The surface that this antibody Fv covers on the addiction module toxin RelE from Rhodospirillales is mostly helical. A short, arginine-bearing helical stretch lies near the N-terminus, a longer one near the C-terminus mixes acidic and hydrophobic side chains, and a few strand and loop residues complete the site.

Target sequence: MTIVETRAFISRAADLMDEDDRDALKTMLAADPECGAVMRGTGGVRKVRVALQGRGKSGGARVVYYYRNEAMPLFLLTVFAKTEKDNLSRAERNDLAALVQVLVDTYGKRP

Starting Fv: VH: QVQLVQSGAEVKKPGASVKVSCKAFGYTFTFHETHWVRQAPGQGLEWVGWILSIFGIINYAQKFQGRVTMTRDTSISTAYMELSRLRSDDTAVYYCARDNIVINALDIWGQGTMVTVSS VL: DIQMTQSPSSVSASVGDRVTIACRASESVGNSLNWYQQRPGKAPQLLIYAASSLYSGVPSRFSGSGSGTDFTLTINSLQPEDFATYYCQQGVTAIDTFGGGTKLEIK

In silico complex, binder last:
């Protein structure tokens, strides 16, 4: 499985996750890429809670990612702390739907 | 046609501010990063920062922290970079560029905006 | 910040020559290394992304190699339009860093 980290994910993760946290996330998603709940109105973008080193799940982070199938990479789109943000706004969900369409068009047309 | 079109050249005095615009055409502006890169005459490329509209994420190079502000207006697919307290060594061509979220590289560049700071 | 060092800073070559340009990162960037060409008076243009992937429309005489800290751009059979400045750029962190550039001049 190929996992792609967007720059948005990298930027947010730099303050929230160390290398071990990021490796654990990738291992979890590789084992079960559909483990996160689909966010309504995003065209299939998922959100999953992850524990942070020394913080536990209640103080953990929310990872936003897209996975369609094994024909294309899993995309890590962003991450935020629970105290920072509980959910995405309607505008953000609409933007994610547009992003999903571009990803599908780019990779879904590959032979 | 995919392109970035920047505002025209500016001449400023030391201590002033400049705001450069960068309008995107032919792609969905909100989920690609817009980067700002400058180049002083005869010098190399220097990264200033980037903005991503979809999550409101902004990163500045440490050198510009406190002097640069990046904003956007998604309704007109336009990014802005404002640099304050200008000095003569801020004289440069300022480029905007799209970081393509699929390939993670600056694949579309604006034509550049010359900013000259002189007394 | 990750420091990017390019070598040489300039090179003279003739049409038809093979040229290599090196880029070294101060810490591993994996394969997150891009190459750009800038012709005099023009904006930079993407050549190579992800260390070795050729961008659409870029001639096959350009190739990239390397991973981790050491990267190479190779131009086979130089053409007159290849005389330009070349920059590497790392994108593994939220903070981008360009190399200092390599100016390729006609001999």
């Amino acid at each position: 499985m190929t996992i792609v980290e967007t720059r948005a994910f990298i930027s947010r993760a730099a303050d929230l996750m160390d290398e071990d946290d990021r490796d654990a996330l990738k291992t979890m998603l590789a084992a079960d890429p559909e483990c996160g709940a689909v966010m309504r109105g995003t065209g299939g973008v998922r959100k999953v809670r992850v524990a942070l080193q020394g913080r536990g799940k209640s103080g953990g982070a929310r990872v936003v990612y897209y996975y369609r199938n094994e024909a294309m990479p899993l995309f890590l789109l962003t991450v935020f702390a629970k105290t920072e943000k509980d959910n995405l706004s309607r505008a953000e969900r609409n933007d994610l739907a547009a992003l999903v369409q571009v990803l599908v068009d780019t990779y879904g047309k590959r032979p | 046609q995919v392109q970035l079109v920047q505002s025209g050249a500016e001449v400023k005095k030391p201590g002033a501010s400049v705001k450069v615009s960068c309008k995107a055409f032919g792609y969905t502006f909100t989920f690609h990063e817009t980067h700002w890169v400058r180049q002083a005459p005869g010098q190399g490329l220097e990264w200033v920062g980037w903005i991503l509209s979809i999550f409101g994420i902004i990163n500045y190079a440490q050198k510009f922290q406190g002097r640069v502000t990046m904003t956007r207006d998604t309704s007109i697919s336009t990014a802005y970079m404002e640099l304050s307290r200008l000095r003569s060594d801020d004289t440069a061509v300022y480029y905007c560029a799209r970081d393509n979220i699929v390939i993670n590289a600056l694949d579309i560049w604006g034509q550049g905006t010359m900013v000259t700071v002189s007394s | 910040d990750i420091q990017m060092t390019q070598s040489p800073s300039s090179v003279s070559a003739s049409v038809g020559d093979r040229v290599t340009i090196a880029c070294r990162a101060s810490e591993s960037v994996g394969n997150s290394l891009n190459w750009y060409q800038q012709r005099p008076g023009k904006a930079p243009q993407l050549l190579i992304y992800a260390a070795s992937s050729l961008y659409s429309g870029v001639p096959s005489r350009f190739s990239g190699s390397g991973s981790g800290t050491d990267f190479t751009l190779t131009i086979n059979s130089l053409q007159p339009e290849d005389f330009a400045t070349y920059y590497c750029q790392q994108g593994v962190t939220a903070i981008d860093t360009f190399g200092g550039g390599t100016k390729l001049e006609i001999k």

Residues are numbered sequentially along each chain, not by an antibody convention. Every structure and binding effect described here is computed rather than measured. Each variant is built on the best design so far, the incumbent, and compared with it.

## Variant 1: heavy-chain F31I

Heavy-chain F31, in CDR-H1, rests against target A98, L99 and V102. The change to isoleucine is predicted to be strongly affinity-enhancing, and this variant becomes the incumbent. I31 keeps target L99 and V102 and trades A98 for D95, while heavy-chain F55 gains target A8. A compact, branched side chain probably fits this helix face better than a ring.

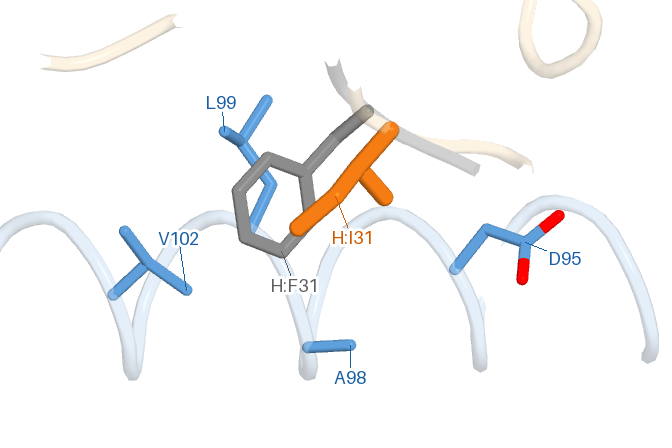
Heavy-chain F31I, with the old side chain gray, the new one orange, and target D95, A98, L99 and V102 blue. Each close-up shows one of several predicted models, with close polar atoms joined by dashes; some don't hold up in repeat predictions, and the text doesn't count them.

## Variant 2: heavy-chain I31M

Methionine replaces the isoleucine lying against target D95, L99 and V102. The takeaway is that predicted binding deteriorates sharply, so I31 stays. The complex cannot be modelled with confidence, which leaves no contacts to explain the loss.

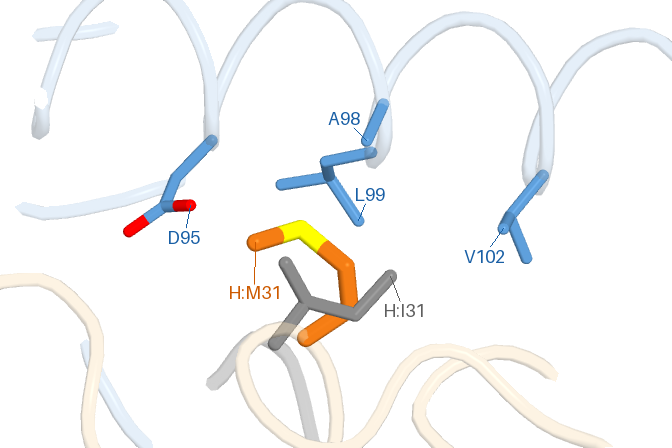
Heavy-chain I31M beside target D95, A98, L99 and V102.

## Variant 3: heavy-chain I54K+D99E

Heavy-chain I54, in CDR-H2, contacts target D95 and L96, while heavy-chain D99, in CDR-H3, grazes target R7. Computed target engagement is greatly reduced relative to the incumbent, and the pair is dropped. No reliable pose emerges, and this variant alone cannot assign the loss to either change.

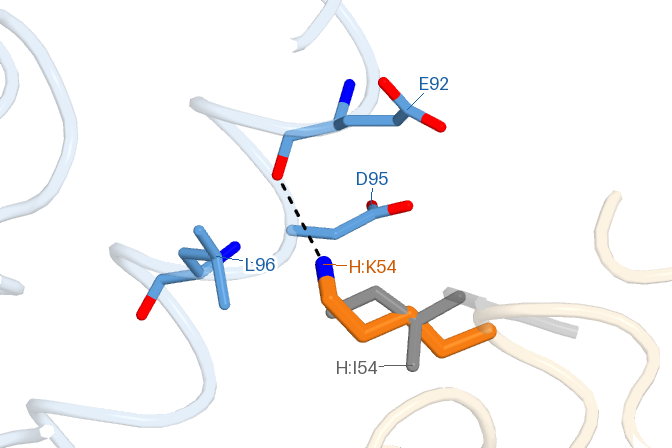
Heavy-chain I54K beside target E92, D95 and L96.

## Variant 4: heavy-chain F55Y + light-chain V92D

Heavy-chain F55, in CDR-H2, sits among target A8, L77, T78 and L96. Light-chain V92, in CDR-L3, only brushes target I10. The pair is predicted to be affinity-reducing and is not kept. Both new residues retain the old partners, so the contacts offer no explanation.

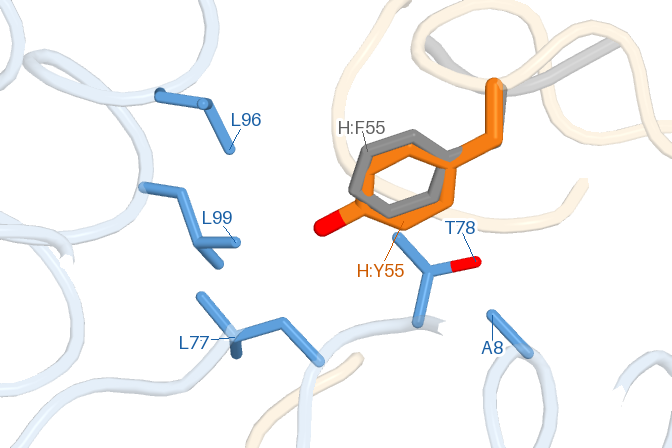
Heavy-chain F55Y among target A8, L77, T78, L96 and L99.

## Variant 5: heavy-chain F55Y

The same ring, against target A8, L77, T78 and L96, now gains its hydroxyl with no accompanying change. Modelled binding deteriorates sharply, and F55 stays. Tyrosine touches the same residues, but its hydroxyl may be costly to bury in largely nonpolar surroundings. The milder loss in variant 4 suggests that light-chain V92D partly compensates there.

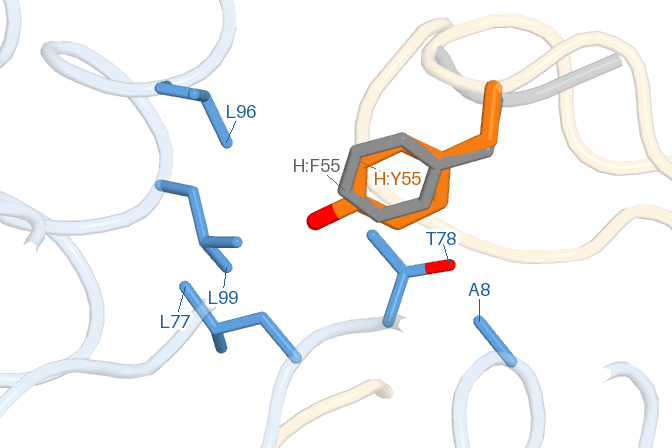
Heavy-chain F55Y with target A8, L77, T78, L96 and L99.

## Variant 6: heavy-chain I31F+V102S

Heavy-chain I31 contacts target D95, L99 and V102. Heavy-chain V102, in CDR-H3, lies against target T106 and Y107, with a backbone hydrogen bond to the latter. Predicted engagement falls far below that of the incumbent, which stands.

F31 returns to its starting contacts, and heavy-chain F55 loses target A8. The serine touches and hydrogen-bonds to target T106 and keeps the backbone bond, but no longer packs against Y107. Variant 1 suggests that the phenylalanine contributes to the loss; the serine's share is unknown.

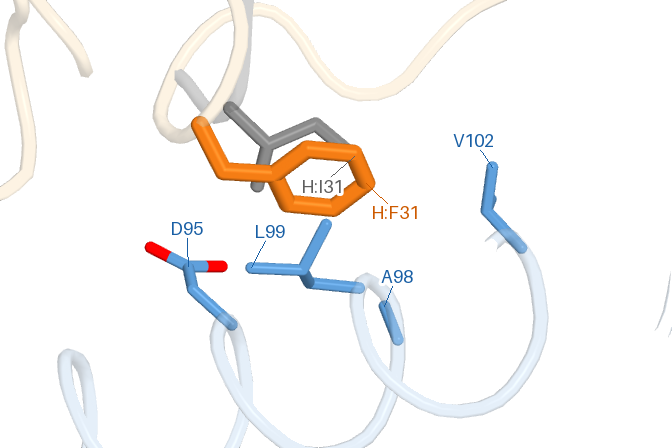
Heavy-chain I31F beside target D95, A98, L99 and V102.

## Variant 7: heavy-chain I57M

Heavy-chain I57, in CDR-H2, leans on target A8 and R12. Methionine is computed to be affinity-reducing, so I57 stays. The same partners remain, and heavy-chain I54 gains target L99. The contacts do not explain the loss, though a more flexible side chain may cost more to hold in place.

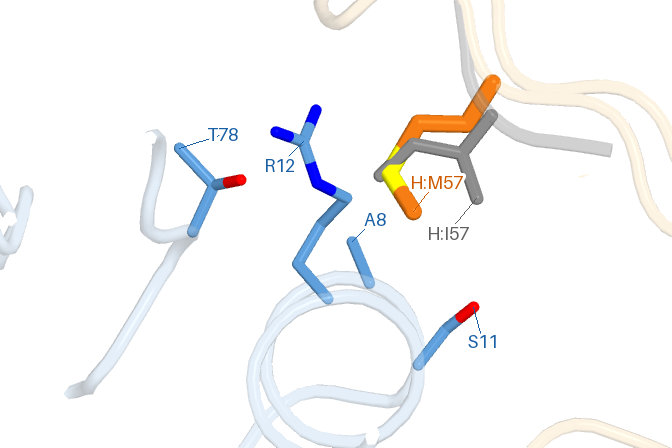
Heavy-chain I57M near target A8, S11, R12 and T78.

## Variant 8: heavy-chain T30Y

Heavy-chain T30, in CDR-H1, hydrogen-bonds to target D95. With tyrosine, predicted binding deteriorates, and T30 is retained. The ring lies against target D95 and A98 without that bond, and heavy-chain I31 loses D95. Although heavy-chain I54 and D99 gain packing, it seems not to repay the loss of a well-placed hydroxyl.

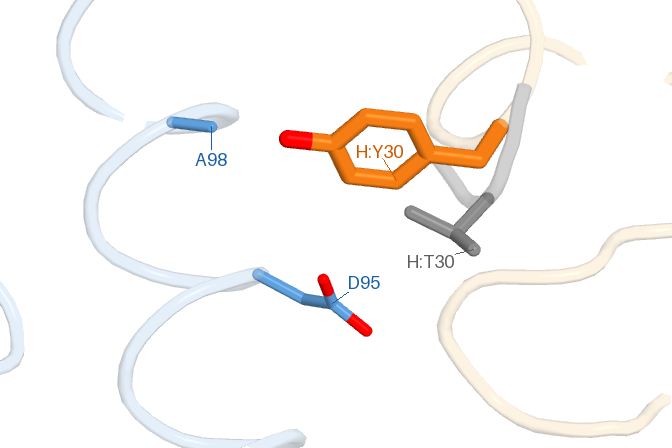
Heavy-chain T30Y beside target D95 and A98.

## Variant 9: heavy-chain W50E

Heavy-chain W50, in CDR-H2, covers target R7 and S11. With glutamate, modelled engagement is reduced relative to the incumbent, so W50 stays. E50 forms a salt bridge with target R7, but heavy-chain E33 loses its own, heavy-chain T30 loses its bond to target D95, and CDR-H2 packing shifts. The broad indole probably offers more than another acid near this arginine.

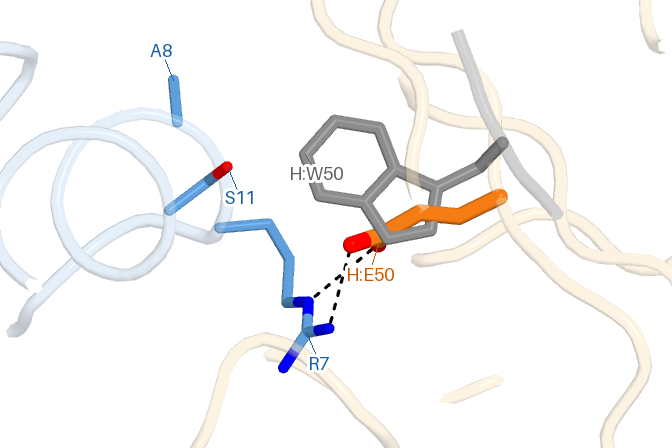
Heavy-chain W50E beside target R7, A8 and S11.

## Variant 10: heavy-chain I54L

Heavy-chain I54, against target D95 and L96, is exchanged for its isomer. The change is predicted to be affinity-enhancing and joins F31I in the incumbent. Leucine keeps both partners and reaches target E92, perhaps because branching farther from the backbone suits this helix. Elsewhere the effects are mixed: heavy-chain D99 gains packing against target R7, heavy-chain E33 loses its salt bridge, and heavy-chain F55 and I101 release target L77 and L99, respectively.

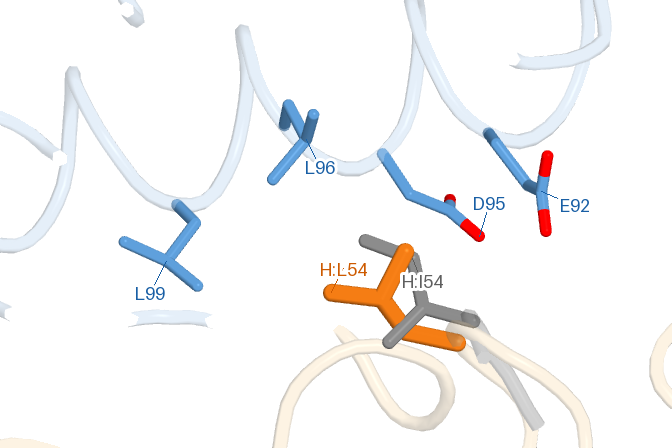
Heavy-chain I54L beside target E92, D95, L96 and L99.

## Variant 11: heavy-chain F55V

Heavy-chain F55 now contacts target A8, T78 and E92. The takeaway for valine is that predicted binding deteriorates sharply, and F55 stays. V55 makes a backbone hydrogen bond to target R12 but packs only against T78, and heavy-chain L54 loses target E92. Despite some gains elsewhere, valine appears too short to span the ring's site.

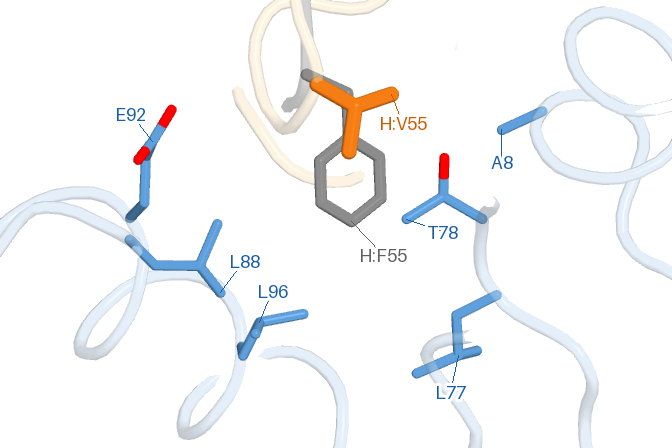
Heavy-chain F55V among target A8, L77, T78, L88, E92 and L96.

## Variant 12: heavy-chain D99E

Heavy-chain D99 lies against target R7 and forms a salt bridge with it. With glutamate, computed engagement is comparable to that of the incumbent, which is retained. E99 preserves both interactions, and heavy-chain I101 regains target L99. Either acid seems to serve, which points toward I54K as the liability in variant 3, although the background differs.

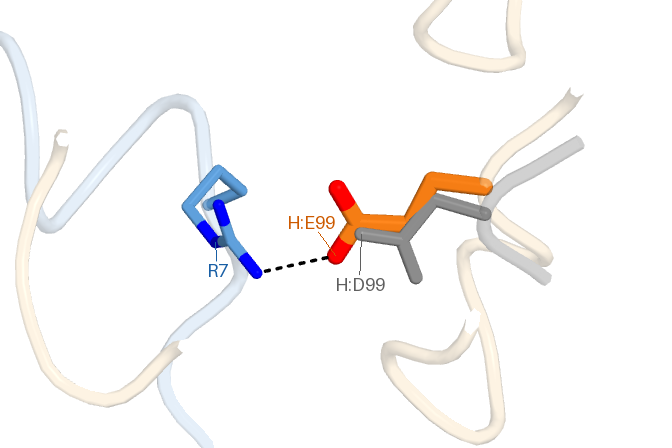
Heavy-chain D99E beside target R7.

## Variant 13: heavy-chain W50D

Aspartate replaces the tryptophan covering target R7 and S11. The change is predicted to be strongly affinity-reducing and is dropped. D50 and heavy-chain E33 both form salt bridges with target R7, but position 50 no longer touches target S11, and heavy-chain F55 and D99 lose packing. As with glutamate, charge pairing seems a poor substitute for aromatic surface.

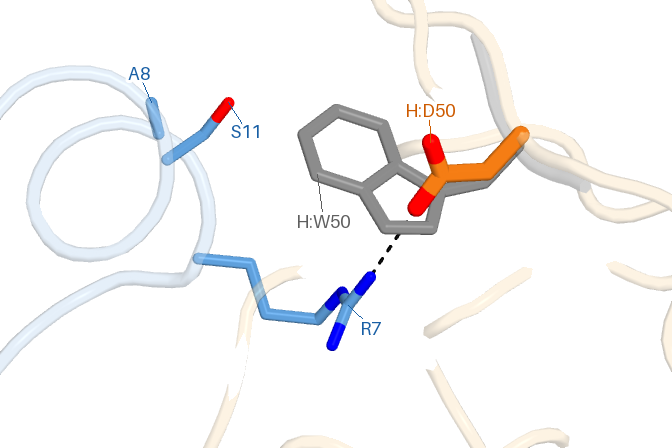
Heavy-chain W50D beside target R7, A8 and S11.

## Variant 14: heavy-chain G56S + light-chain G91T

Heavy-chain G56, in CDR-H2, has no consistent target contact, and light-chain G91, in CDR-L3, hardly reaches target R7. Predicted binding improves, and both changes enter the incumbent. S56 just brushes target R12. Light-chain T91 and heavy-chain N104 now pack against target R7, while heavy-chain D99 ceases to. Closer enclosure of the arginine is a plausible reason, but neither change is tested alone.

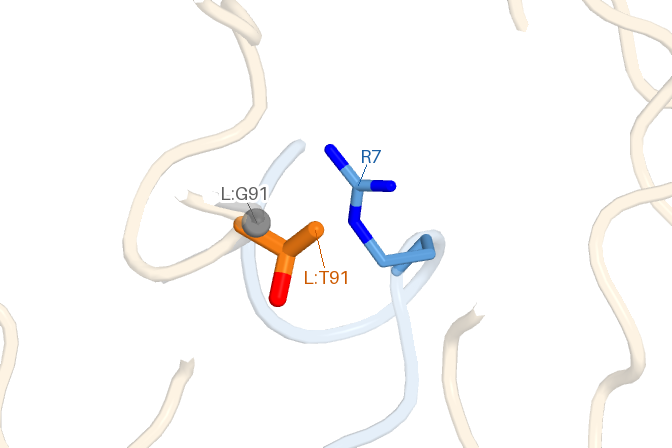
Light-chain G91T beside target R7.

## Variant 15: heavy-chain I57Q+N59S

In CDR-H2, heavy-chain I57 contacts target A8 and R12, and heavy-chain N59 hydrogen-bonds to target S11. Modelled engagement is greatly reduced, so the incumbent stands. Q57 keeps both partners and adds a hydrogen bond to the backbone of target A8, whereas S59 makes no lasting contact, and several other contacts rearrange. The lost bond, the added polarity at position 57, or both may be responsible.

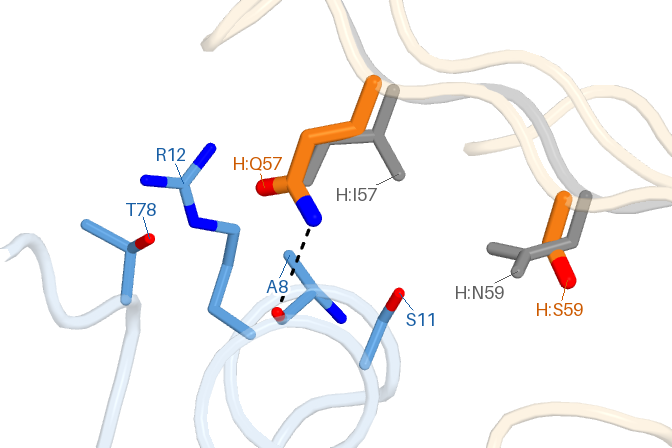
Heavy-chain I57Q+N59S near target A8, S11, R12 and T78.

## Variant 16: heavy-chain E33W

Heavy-chain E33, in CDR-H1, rests against target R7. Tryptophan is computed to be strongly affinity-reducing, and E33 stays. W33 spreads over target T6, R7 and A8. Heavy-chain L54 and F55 gain target L96 but between them lose D95, A8 and E92. The bulky ring probably displaces these neighbours, and it also removes a charge complementary to the arginine.

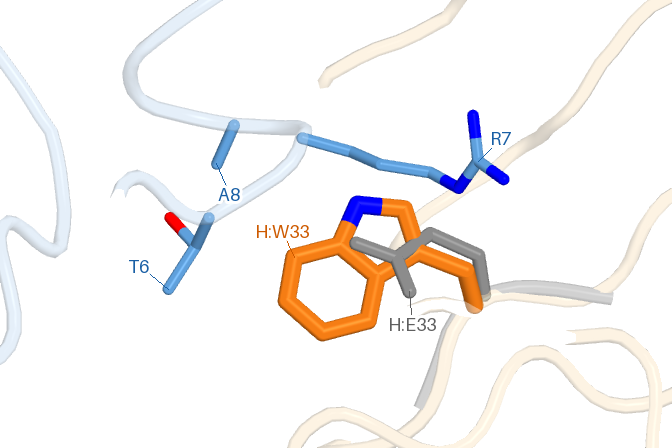
Heavy-chain E33W beside target T6, R7 and A8.

## Variant 17: light-chain T91S

Light-chain T91 presses against target R7, and serine removes its methyl group. Predicted binding holds steady, and the incumbent keeps T91. S91 only skims target R7 and I10, while heavy-chain I101 regains target L99. The threonine's packing therefore seems dispensable, a caution against crediting it with the gain in variant 14.

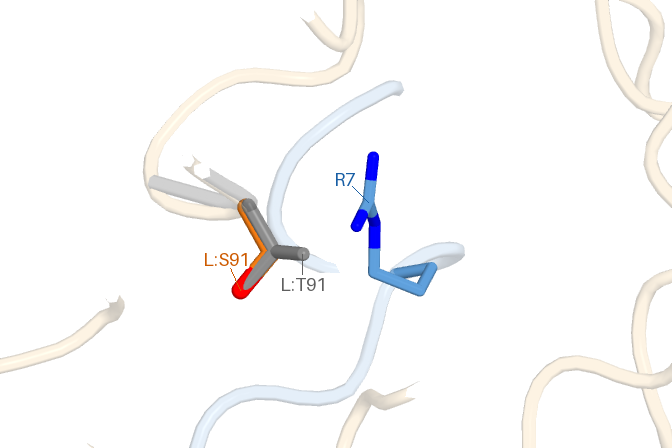
Light-chain T91S beside target R7.

## What the target asks of a binder

The best design overall is variant 14, carrying heavy-chain F31I+I54L+G56S and light-chain G91T. Its interface is modelled with confidence, and its predicted binding is far better than that of the starting Fv.

Final Fv: VH: QVQLVQSGAEVKKPGASVKVSCKAFGYTFTIHETHWVRQAPGQGLEWVGWILSLFSIINYAQKFQGRVTMTRDTSISTAYMELSRLRSDDTAVYYCARDNIVINALDIWGQGTMVTVSS VL: DIQMTQSPSSVSASVGDRVTIACRASESVGNSLNWYQQRPGKAPQLLIYAASSLYSGVPSRFSGSGSGTDFTLTINSLQPEDFATYYCQQTVTAIDTFGGGTKLEIK

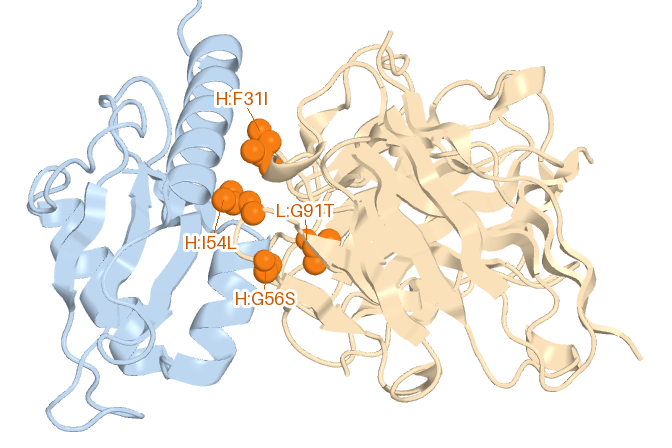
The final complex, with the target pale blue, the binder pale orange, and side chains that differ from the start as orange spheres.

Along the target's C-terminal helical stretch, the predictions favor branched aliphatic side chains of particular shapes: isoleucine at heavy-chain 31 and leucine at heavy-chain 54. Heavy-chain T30 adds a hydrogen bond to target D95, and heavy-chain V102 meets target Y107. Around target A8, they favor phenylalanine at heavy-chain 55 and isoleucine at 57, with heavy-chain N59 bonding to target S11.

Around target R7, the favored setting combines an aromatic face, heavy-chain W50, with the acids heavy-chain E33 and D99 and light-chain D96. Heavy-chain 99 accepts either acid. Small hydroxyl-bearing residues at heavy-chain 56 and light-chain 91 are favored as a pair over glycines, with serine or threonine serving at 91.

On the heavy chain, the predictions argue against acids at 50, large rings at 30, 31 or 33, methionine at 31 or 57, tyrosine or valine at 55, the pair I57Q+N59S, and probably lysine at 54. On this surface, a new salt bridge or hydrogen bond is not by itself enough to improve predicted binding.